# A nanobody against ribosomal protein bL21

A valine, set in a short nonpolar run of strand between acidic residues, lies at the heart of this binding site. The target is large ribosomal subunit protein bL21 from Gammaproteobacteria, and the binder is a 120-residue nanobody. All structures and binding effects described here are computed, not measured.

Target sequence: MFAVFESGGKQHRVCEGDVVQLERLPADPGDEVVFDRVSLIASGDDVQVGTPYLDGGAVTGEVVEQGRARKIRVIKFKRRKNYMRTKGHRQHFTTVRITGISAA

Starting nanobody: QVKLQQSGGGLVQPGGSLRLSCAASESFDRRTMMGWYRQAPGNQRELVATIYGEHLTNYADSVKGRFTISRDNAKNTVYLQMNNLEPGDTAVYYCNLKKFITPVLYTNYWGQGTQVTVSS

The predicted pose of the binder on its target:
């Protein structure tokens, strides 16, 4: 059985037990989370498709960690006076273990 | 406001069993998560078990295979069946109810706590 759910404007295909990195969620390690924007659930030959989401569909998870991607150095040169800017942007992510999938 | 009334608990010998109950003042819906947490002296409160909807259960590794969470929607009650109890299970057990609004935003309610003591 797998599900497709939306988090952070992205879709994620998961099975129970998967560990996935998601766009940052404001939650602490150990917290339970519940995703209700489930667009598809497939179990063997049985496929349920939402329009756009399955009514009563849910994917449950537990937060494993809050993390940050490594800093990426980007050197940019522009036509105006020698402007060098290191873009020290770190993407926050939330790692979640999928604990369950339910159609309703 | 949801009110949670806990019952059960007490003193038990190692290897024994207890059943905790927690009755809620209003009906569960499909966005309700019920759970049990515990806190031993000097420790942080830790998750024991949760149930979301009718069947989605999650257990702490330390209790898997020994504890079972269940719900009775007609009675608005959640149970924790605790088997093969060990001295390390000694703690105050708290019932918890979460009503999810977003994946991470919820209203949060706690029961009064029930002492479980496993004497060696």
């Amino acid at each position: 059985m797998f599900a497709v759910f939306e988090s952070g404007g992205k879709q994620h295909r998961v099975c129970e037990g998967d560990v996935v990195q998601l766009e940052r969620l404001p939650a602490d390690p150990g917290d339970e989370v519940v995703f209700d924007r489930v667009s598809l659930i497939a179990s063997g030959d049985d496929v349920q498709v939402g329009t756009p989401y399955l009514d009563g569909g849910a994917v449950t998870g537990e937060v494993v960690e809050q993390g940050r991607a490594r800093k990426i150095r980007v050197i940019k040169f522009k036509r105006r006076k020698n402007y060098m800017r290191t873009k020290g942007h770190r993407q926050h992510f939330t790692t979640v273990r999928i604990t369950g999938i339910s159609a309703a | 406001q949801v009110k949670l009334q806990q019952s059960g608990g007490g003193l038990v010998q190692p290897g024994g069993s207890l059943r905790l109950s927690c009755a809620a003042s209003e009906s569960f819906d499909r966005r309700t998560m019920m759970g049990w947490y515990r806190q031993a002296p000097g420790n942080q409160r830790e998750l024991v078990a949760t149930i979301y909807g009718e069947h989605l259960t999650n257990y702490a590794d330390s209790v898997k295979g020994r504890f079972t969470i269940s719900r009775d929607n007609a009675k608005n009650t959640v149970y924790l069946q605790m088997n093969n109890l060990e001295p390390g299970d000694t703690a105050v057990y708290y019932c918890n109810l979460k009503k999810f609004i977003t994946p991470v935003l919820y209203t949060n309610y706690w029961g009064q706590g029930t002492q479980v003591t496993v004497s060696s």

Numbering runs sequentially along each chain, without an antibody scheme. Every mutation is in the binder, and each mutant is compared with the reference, the best design up to that point.

## CDR1 and CDR2 against the target

What does R30→H + Y52→R do to the starting design?

Prediction: Binding is much weaker, and the mutant has no reliable pose. In the reference, R30 of CDR1 forms a salt bridge with target D55 and rests against target G56, while Y52 of CDR2 covers target V34, A58 and T60. Histidine is shorter than arginine and mostly neutral, and arginine at 52 brings charge to a largely nonpolar patch. Either could account for the loss.

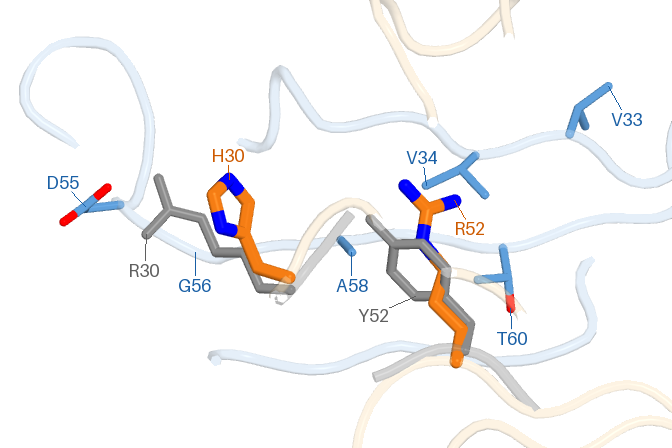
R30→H + Y52→R laid onto the reference pose near target V34, D55, A58 and T60, with old side chains gray, new ones orange and target residues blue. Only one of the repeated predictions is pictured each time, with dashes for its possible hydrogen bonds; the text goes by what most predictions agree on, which may be fewer bonds.

How does T50→D, in CDR2, fare?

Prediction: It is highly damaging, leaving no dependable model of the complex. Binder T50 only grazes target E32. An aspartate would put one carboxylate beside another, so repulsion is a likely cause.

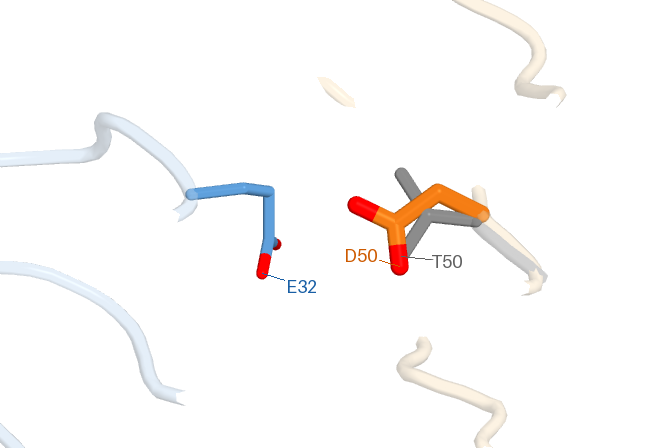
T50→D laid onto the reference pose beside target E32.

What follows from L56→R, also in CDR2?

Prediction: Binding is severely impaired, with no well-defined pose. Binder L56 lies across target T60, G100, I101 and S102. These small or nonpolar residues suit a leucine and probably offer little to compensate a charged group.

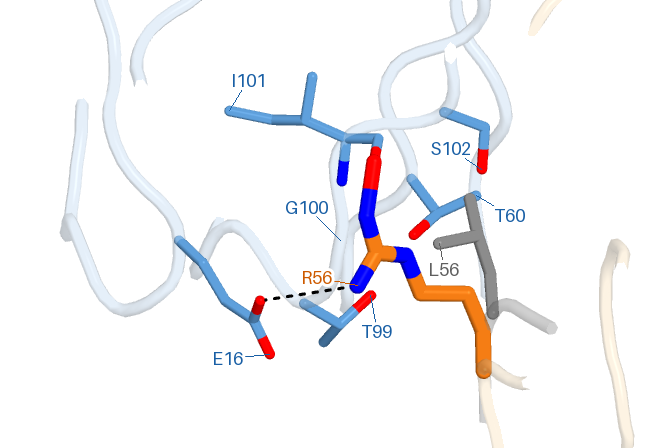
L56→R with target T60, G100, I101 and S102 among the residues drawn.

## CDR3 and the neighboring loops

What is the effect of M34→V + K99→R + L105→Y?

Prediction: The mutant is a better binder and becomes the reference. Binder position 34 is in CDR1, and 99 and 105 are in CDR3. None holds a steady contact with the target before or after, and binder V104 loses its packing on target V33. The contacts do not explain the gain, which cannot be assigned to any one mutation.

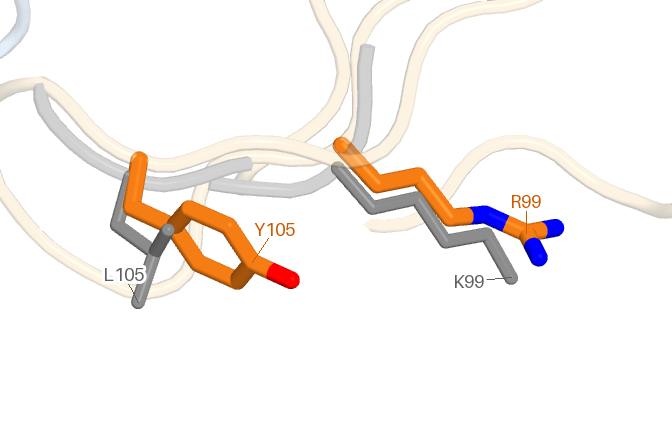
L105→Y and K99→R, with no target residue near enough to be drawn.

What happens with Y52→R alone?

Prediction: Binding is far weaker, and no convincing pose is found. This mutation is therefore enough to disrupt the modelled interface without R30→H. The flat tyrosine ring probably covers target V34, A58 and T60 in a way that a flexible, charged chain cannot.

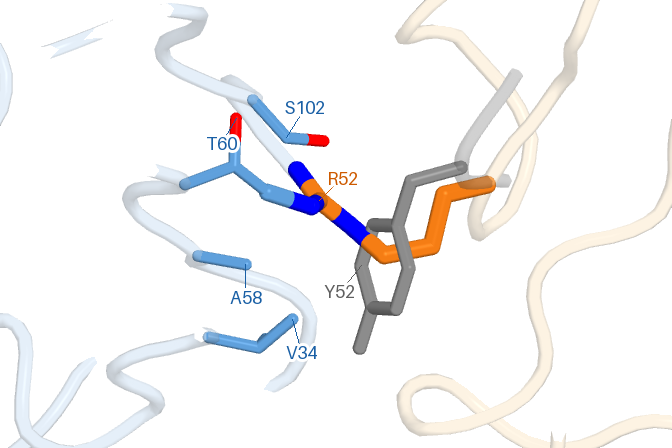
Y52→R near target V34, A58, T60 and S102.

Does Y106→N, in CDR3, change anything?

Prediction: It is tolerated, with binding about the same, and the reference stays. Binder Y106 brushes target E32, whereas asparagine makes no lasting contact. Elsewhere, binder V104 gains packing on target A27 and binder L47 loses it on target E32. The ring at 106 seems dispensable.

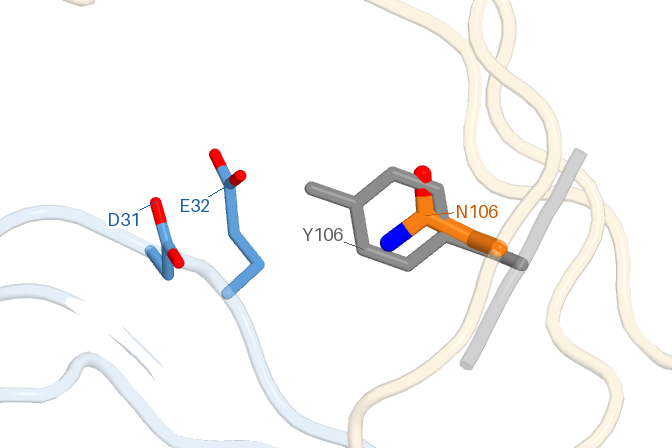
Y106→N near target D31 and E32.

How does M33→F + N58→D + F100→V compare with the reference?

Prediction: It is a much poorer binder, without a reliable pose. In the reference, binder M33 lies against target E32, binder N58 hydrogen-bonds to target E62 and touches target T99, and binder F100 spans target E32, V33 and V34. Added bulk at 33, an acid facing a glutamate at 58 and a smaller side chain at 100 are all plausible causes, and this mutant cannot separate them.

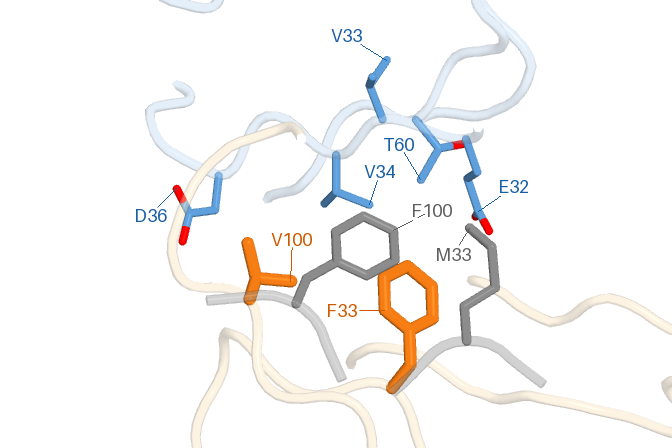
F100→V and M33→F near target E32, V33, V34, D36 and T60.

What comes of F100→L + Y106→K?

Prediction: The pair is very harmful, and the complex cannot be modelled with confidence. Leucine keeps position 100 nonpolar but lacks the broad ring that covers target E32, V33 and V34. Lysine replaces a tyrosine that only skims target E32. This mutant alone does not show which matters.

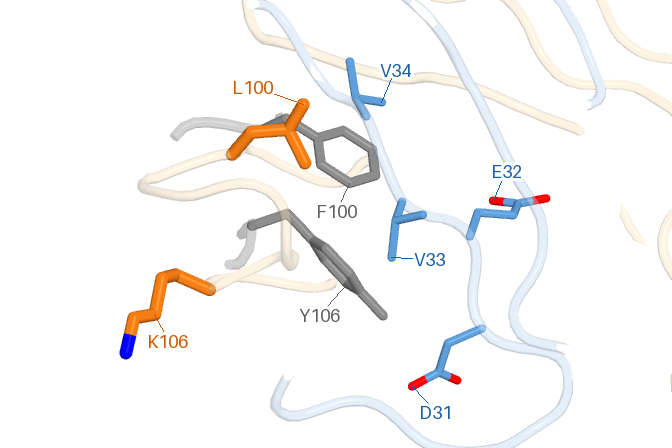
F100→L + Y106→K beside target D31, E32, V33 and V34.

And Y106→K by itself?

Prediction: It is advantageous, and this mutant becomes the reference. The lysine has no steady target contact, but the interface shifts around it. Binder L56 gains target A58, and binder T102 packs on target V34 and hydrogen-bonds to target D36. Binder L47 and V104 lose their contacts with target E32 and L25, respectively.

Since neutral asparagine gave no gain, a positive charge near acidic target D31 and E32 may help from a distance. The result also points to F100→L as the source of harm in the preceding pair.

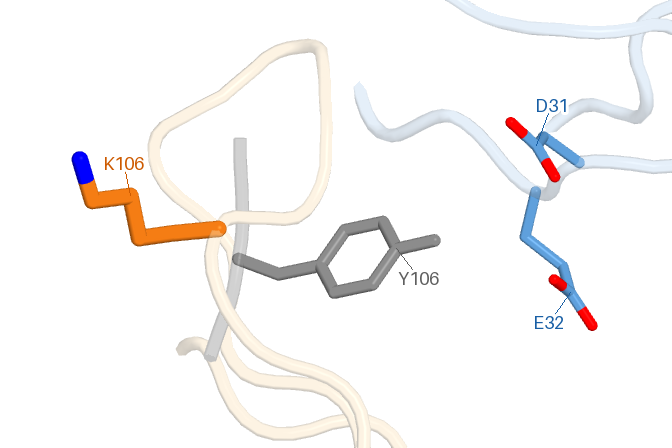
Y106→K near target D31 and E32.

## The D31 edge and the CDR2 patch

What does T57→A + Y105→D do?

Prediction: Binding is much weaker. Binder T57, in CDR2, gives up a faint contact with target T99. Binder Y105 packs on target D31 in the current reference, and aspartate loses this contact. The recently gained contacts of binder L56 and T102 also disappear, although binder V104 returns to target L25. Repulsion between the two aspartates is a reasonable explanation, but T57→A may contribute.

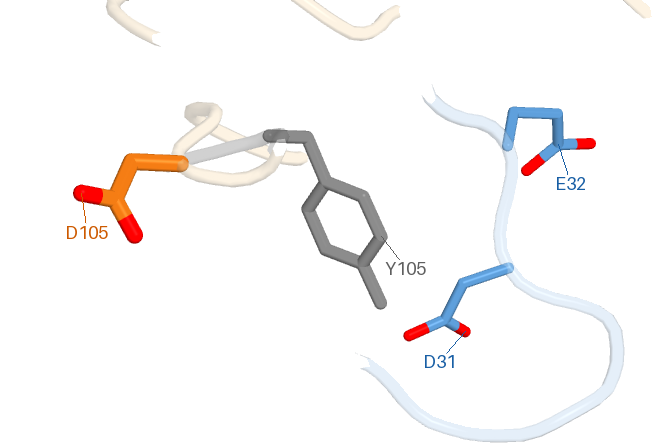
Y105→D near target D31 and E32.

What is the outcome of Y52→F + Y105→I?

Prediction: The mutant is a far poorer binder. Phenylalanine at 52 keeps target V34 and A58 but loses target T60, suggesting that the tyrosine hydroxyl extends the ring's reach. Isoleucine at 105 still touches target D31, and binder K98 gains packing on target E32. The contact changes are modest for so large a drop, and neither mutation can be singled out.

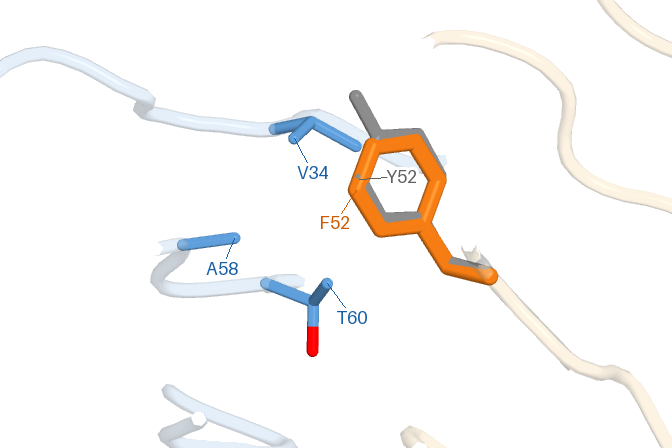
Y52→F against target V34, A58 and T60.

How does Y105→F fare alone?

Prediction: It impairs binding, though less than the two preceding mutants do. Only a hydroxyl is removed, yet the steady contact with target D31 is lost. A polar tip may help the ring sit beside this acidic residue, although no hydrogen bond is modelled there.

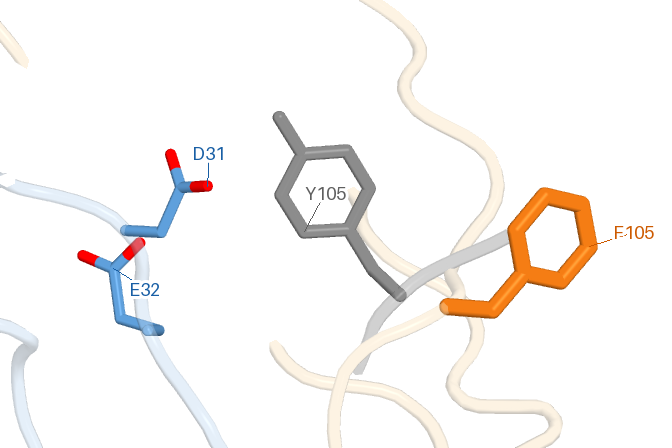
Y105→F near target D31 and E32.

What about Y52→F + T57→L + F100→H?

Prediction: The combination is highly damaging, and no trustworthy pose emerges. It alters both binder rings that rest on target V34, removing the hydroxyl at 52 and making 100 smaller and more polar. It also enlarges binder residue 57, which lightly touches target T99. Weaker coverage of the valine is a plausible reason, but the individual effects are unresolved.

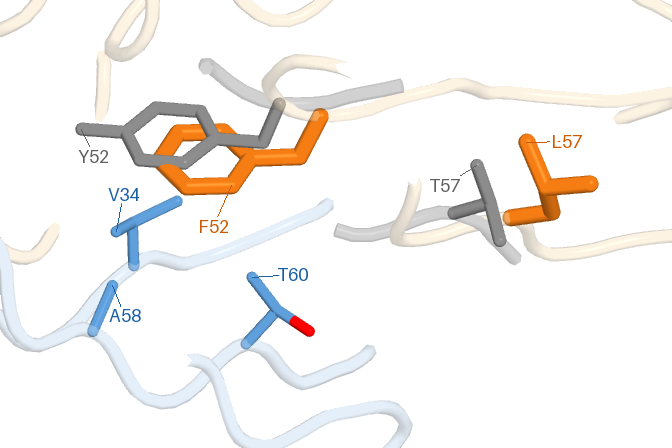
Y52→F and T57→L with target V34, A58 and T60.

What happens with L56→E?

Prediction: Binding is far weaker. The glutamate still lies on target T60, G100, I101 and S102, and even adds a hydrogen bond to the backbone of target I101. It loses target A58, however, and binder T102 leaves target V34 while binder V104 gains target A27. With both charges now unfavorable at 56, this patch appears to prefer a nonpolar side chain. One hydrogen bond probably cannot repay the cost of taking a carboxylate out of water.

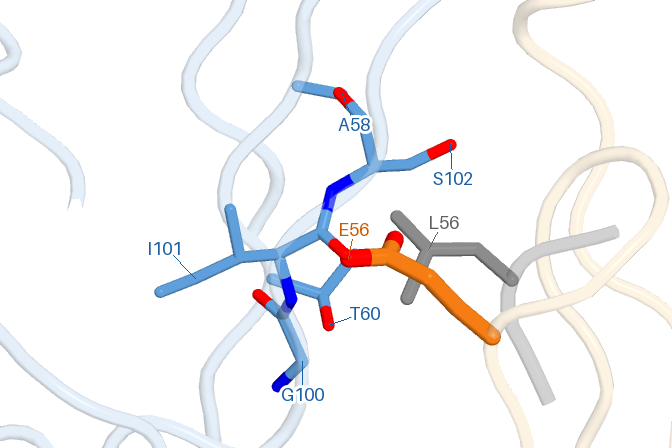
L56→E against target A58, T60, G100, I101 and S102.

## CDR3 along the V34 strand

What is the effect of T102→P + T107→D?

Prediction: Binding is stronger, and the mutant becomes the reference. Binder T102 packs on target V34 and D36 and hydrogen-bonds to the latter, whereas proline keeps only the packing on D36. Binder position 107 has no steady target contact in either form. The contacts therefore do not account for the gain. Proline may stiffen the loop beside binder P103, but its effect is not separated from that of T107→D.

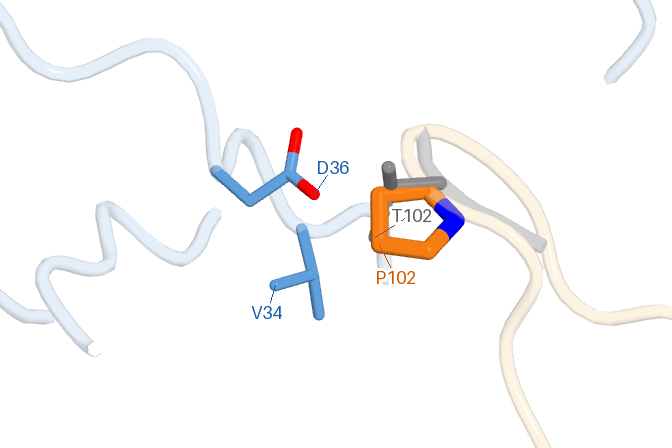
T102→P beside target V34 and D36.

How does Y52→R + F100→M + P103→F fare?

Prediction: Binding is greatly impaired, with no reliable pose. The mutant replaces both rings over target V34, along with binder P103, which packs on target L25 and F35 and shares a backbone hydrogen bond with target V34. Y52→R was already very harmful alone, so little can be concluded about the other two mutations.

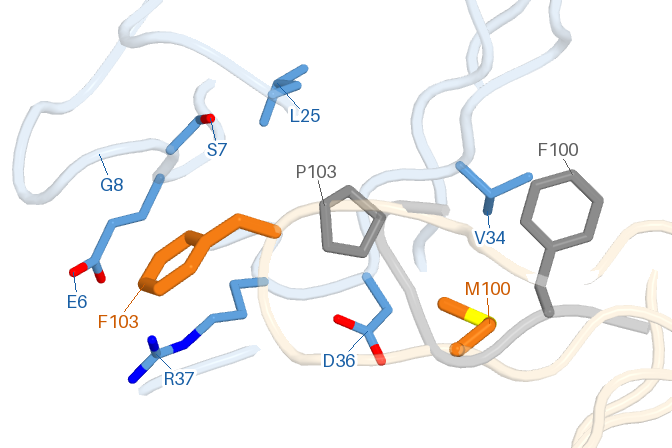
P103→F and F100→M with target L25, V34, D36 and R37 among the residues drawn.

## The complete interface

The best design carries M34→V + K99→R + T102→P + L105→Y + Y106→K + T107→D. It is a far better predicted binder than the starting nanobody, and its interface is modelled with confidence.

Final nanobody: QVKLQQSGGGLVQPGGSLRLSCAASESFDRRTMVGWYRQAPGNQRELVATIYGEHLTNYADSVKGRFTISRDNAKNTVYLQMNNLEPGDTAVYYCNLKRFIPPVYKDNYWGQGTQVTVSS

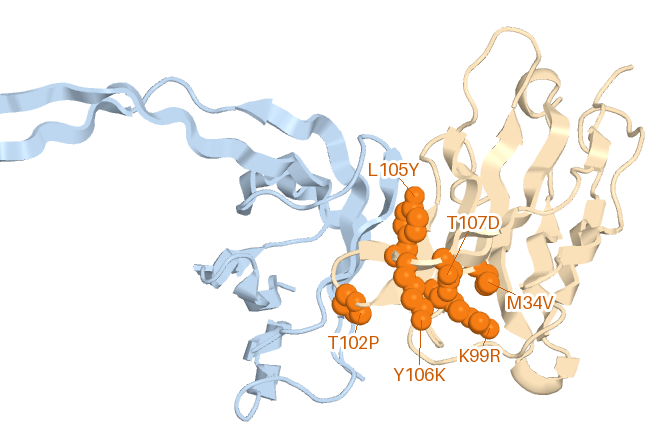
The whole final complex, with the target pale blue, the binder pale orange and the side chains that differ from the start as orange spheres.

## What the predictions favor

The predictions favor nonpolar coverage centered on target V34. Binder Y52 and F100 supply aromatic rings, and binder L56 covers the adjoining patch of target A58, T60 and G100 to S102. Binder P103 adds a backbone hydrogen bond to target V34, with binder P102 and V104 packing on either side.

The acidic rim is met by basic and polar side chains. In the final model, binder R30, R31 and K98 form salt bridges with target D55, D36 and E32, respectively, and framework Y37 hydrogen-bonds to target E32. These pairings are not tested individually. Single mutations favor lysine at binder position 106, and tyrosine over phenylalanine at 105, beside target D31.

The predictions argue against arginine at binder position 52, either charge at 56 and aspartate at 50, next to target E32. Losing the phenylalanine at 100 or placing an acid at 105 also looks unfavorable, though both are seen only in combinations. Acids are not excluded everywhere, since the best design carries D107, which has no steady contact with the target.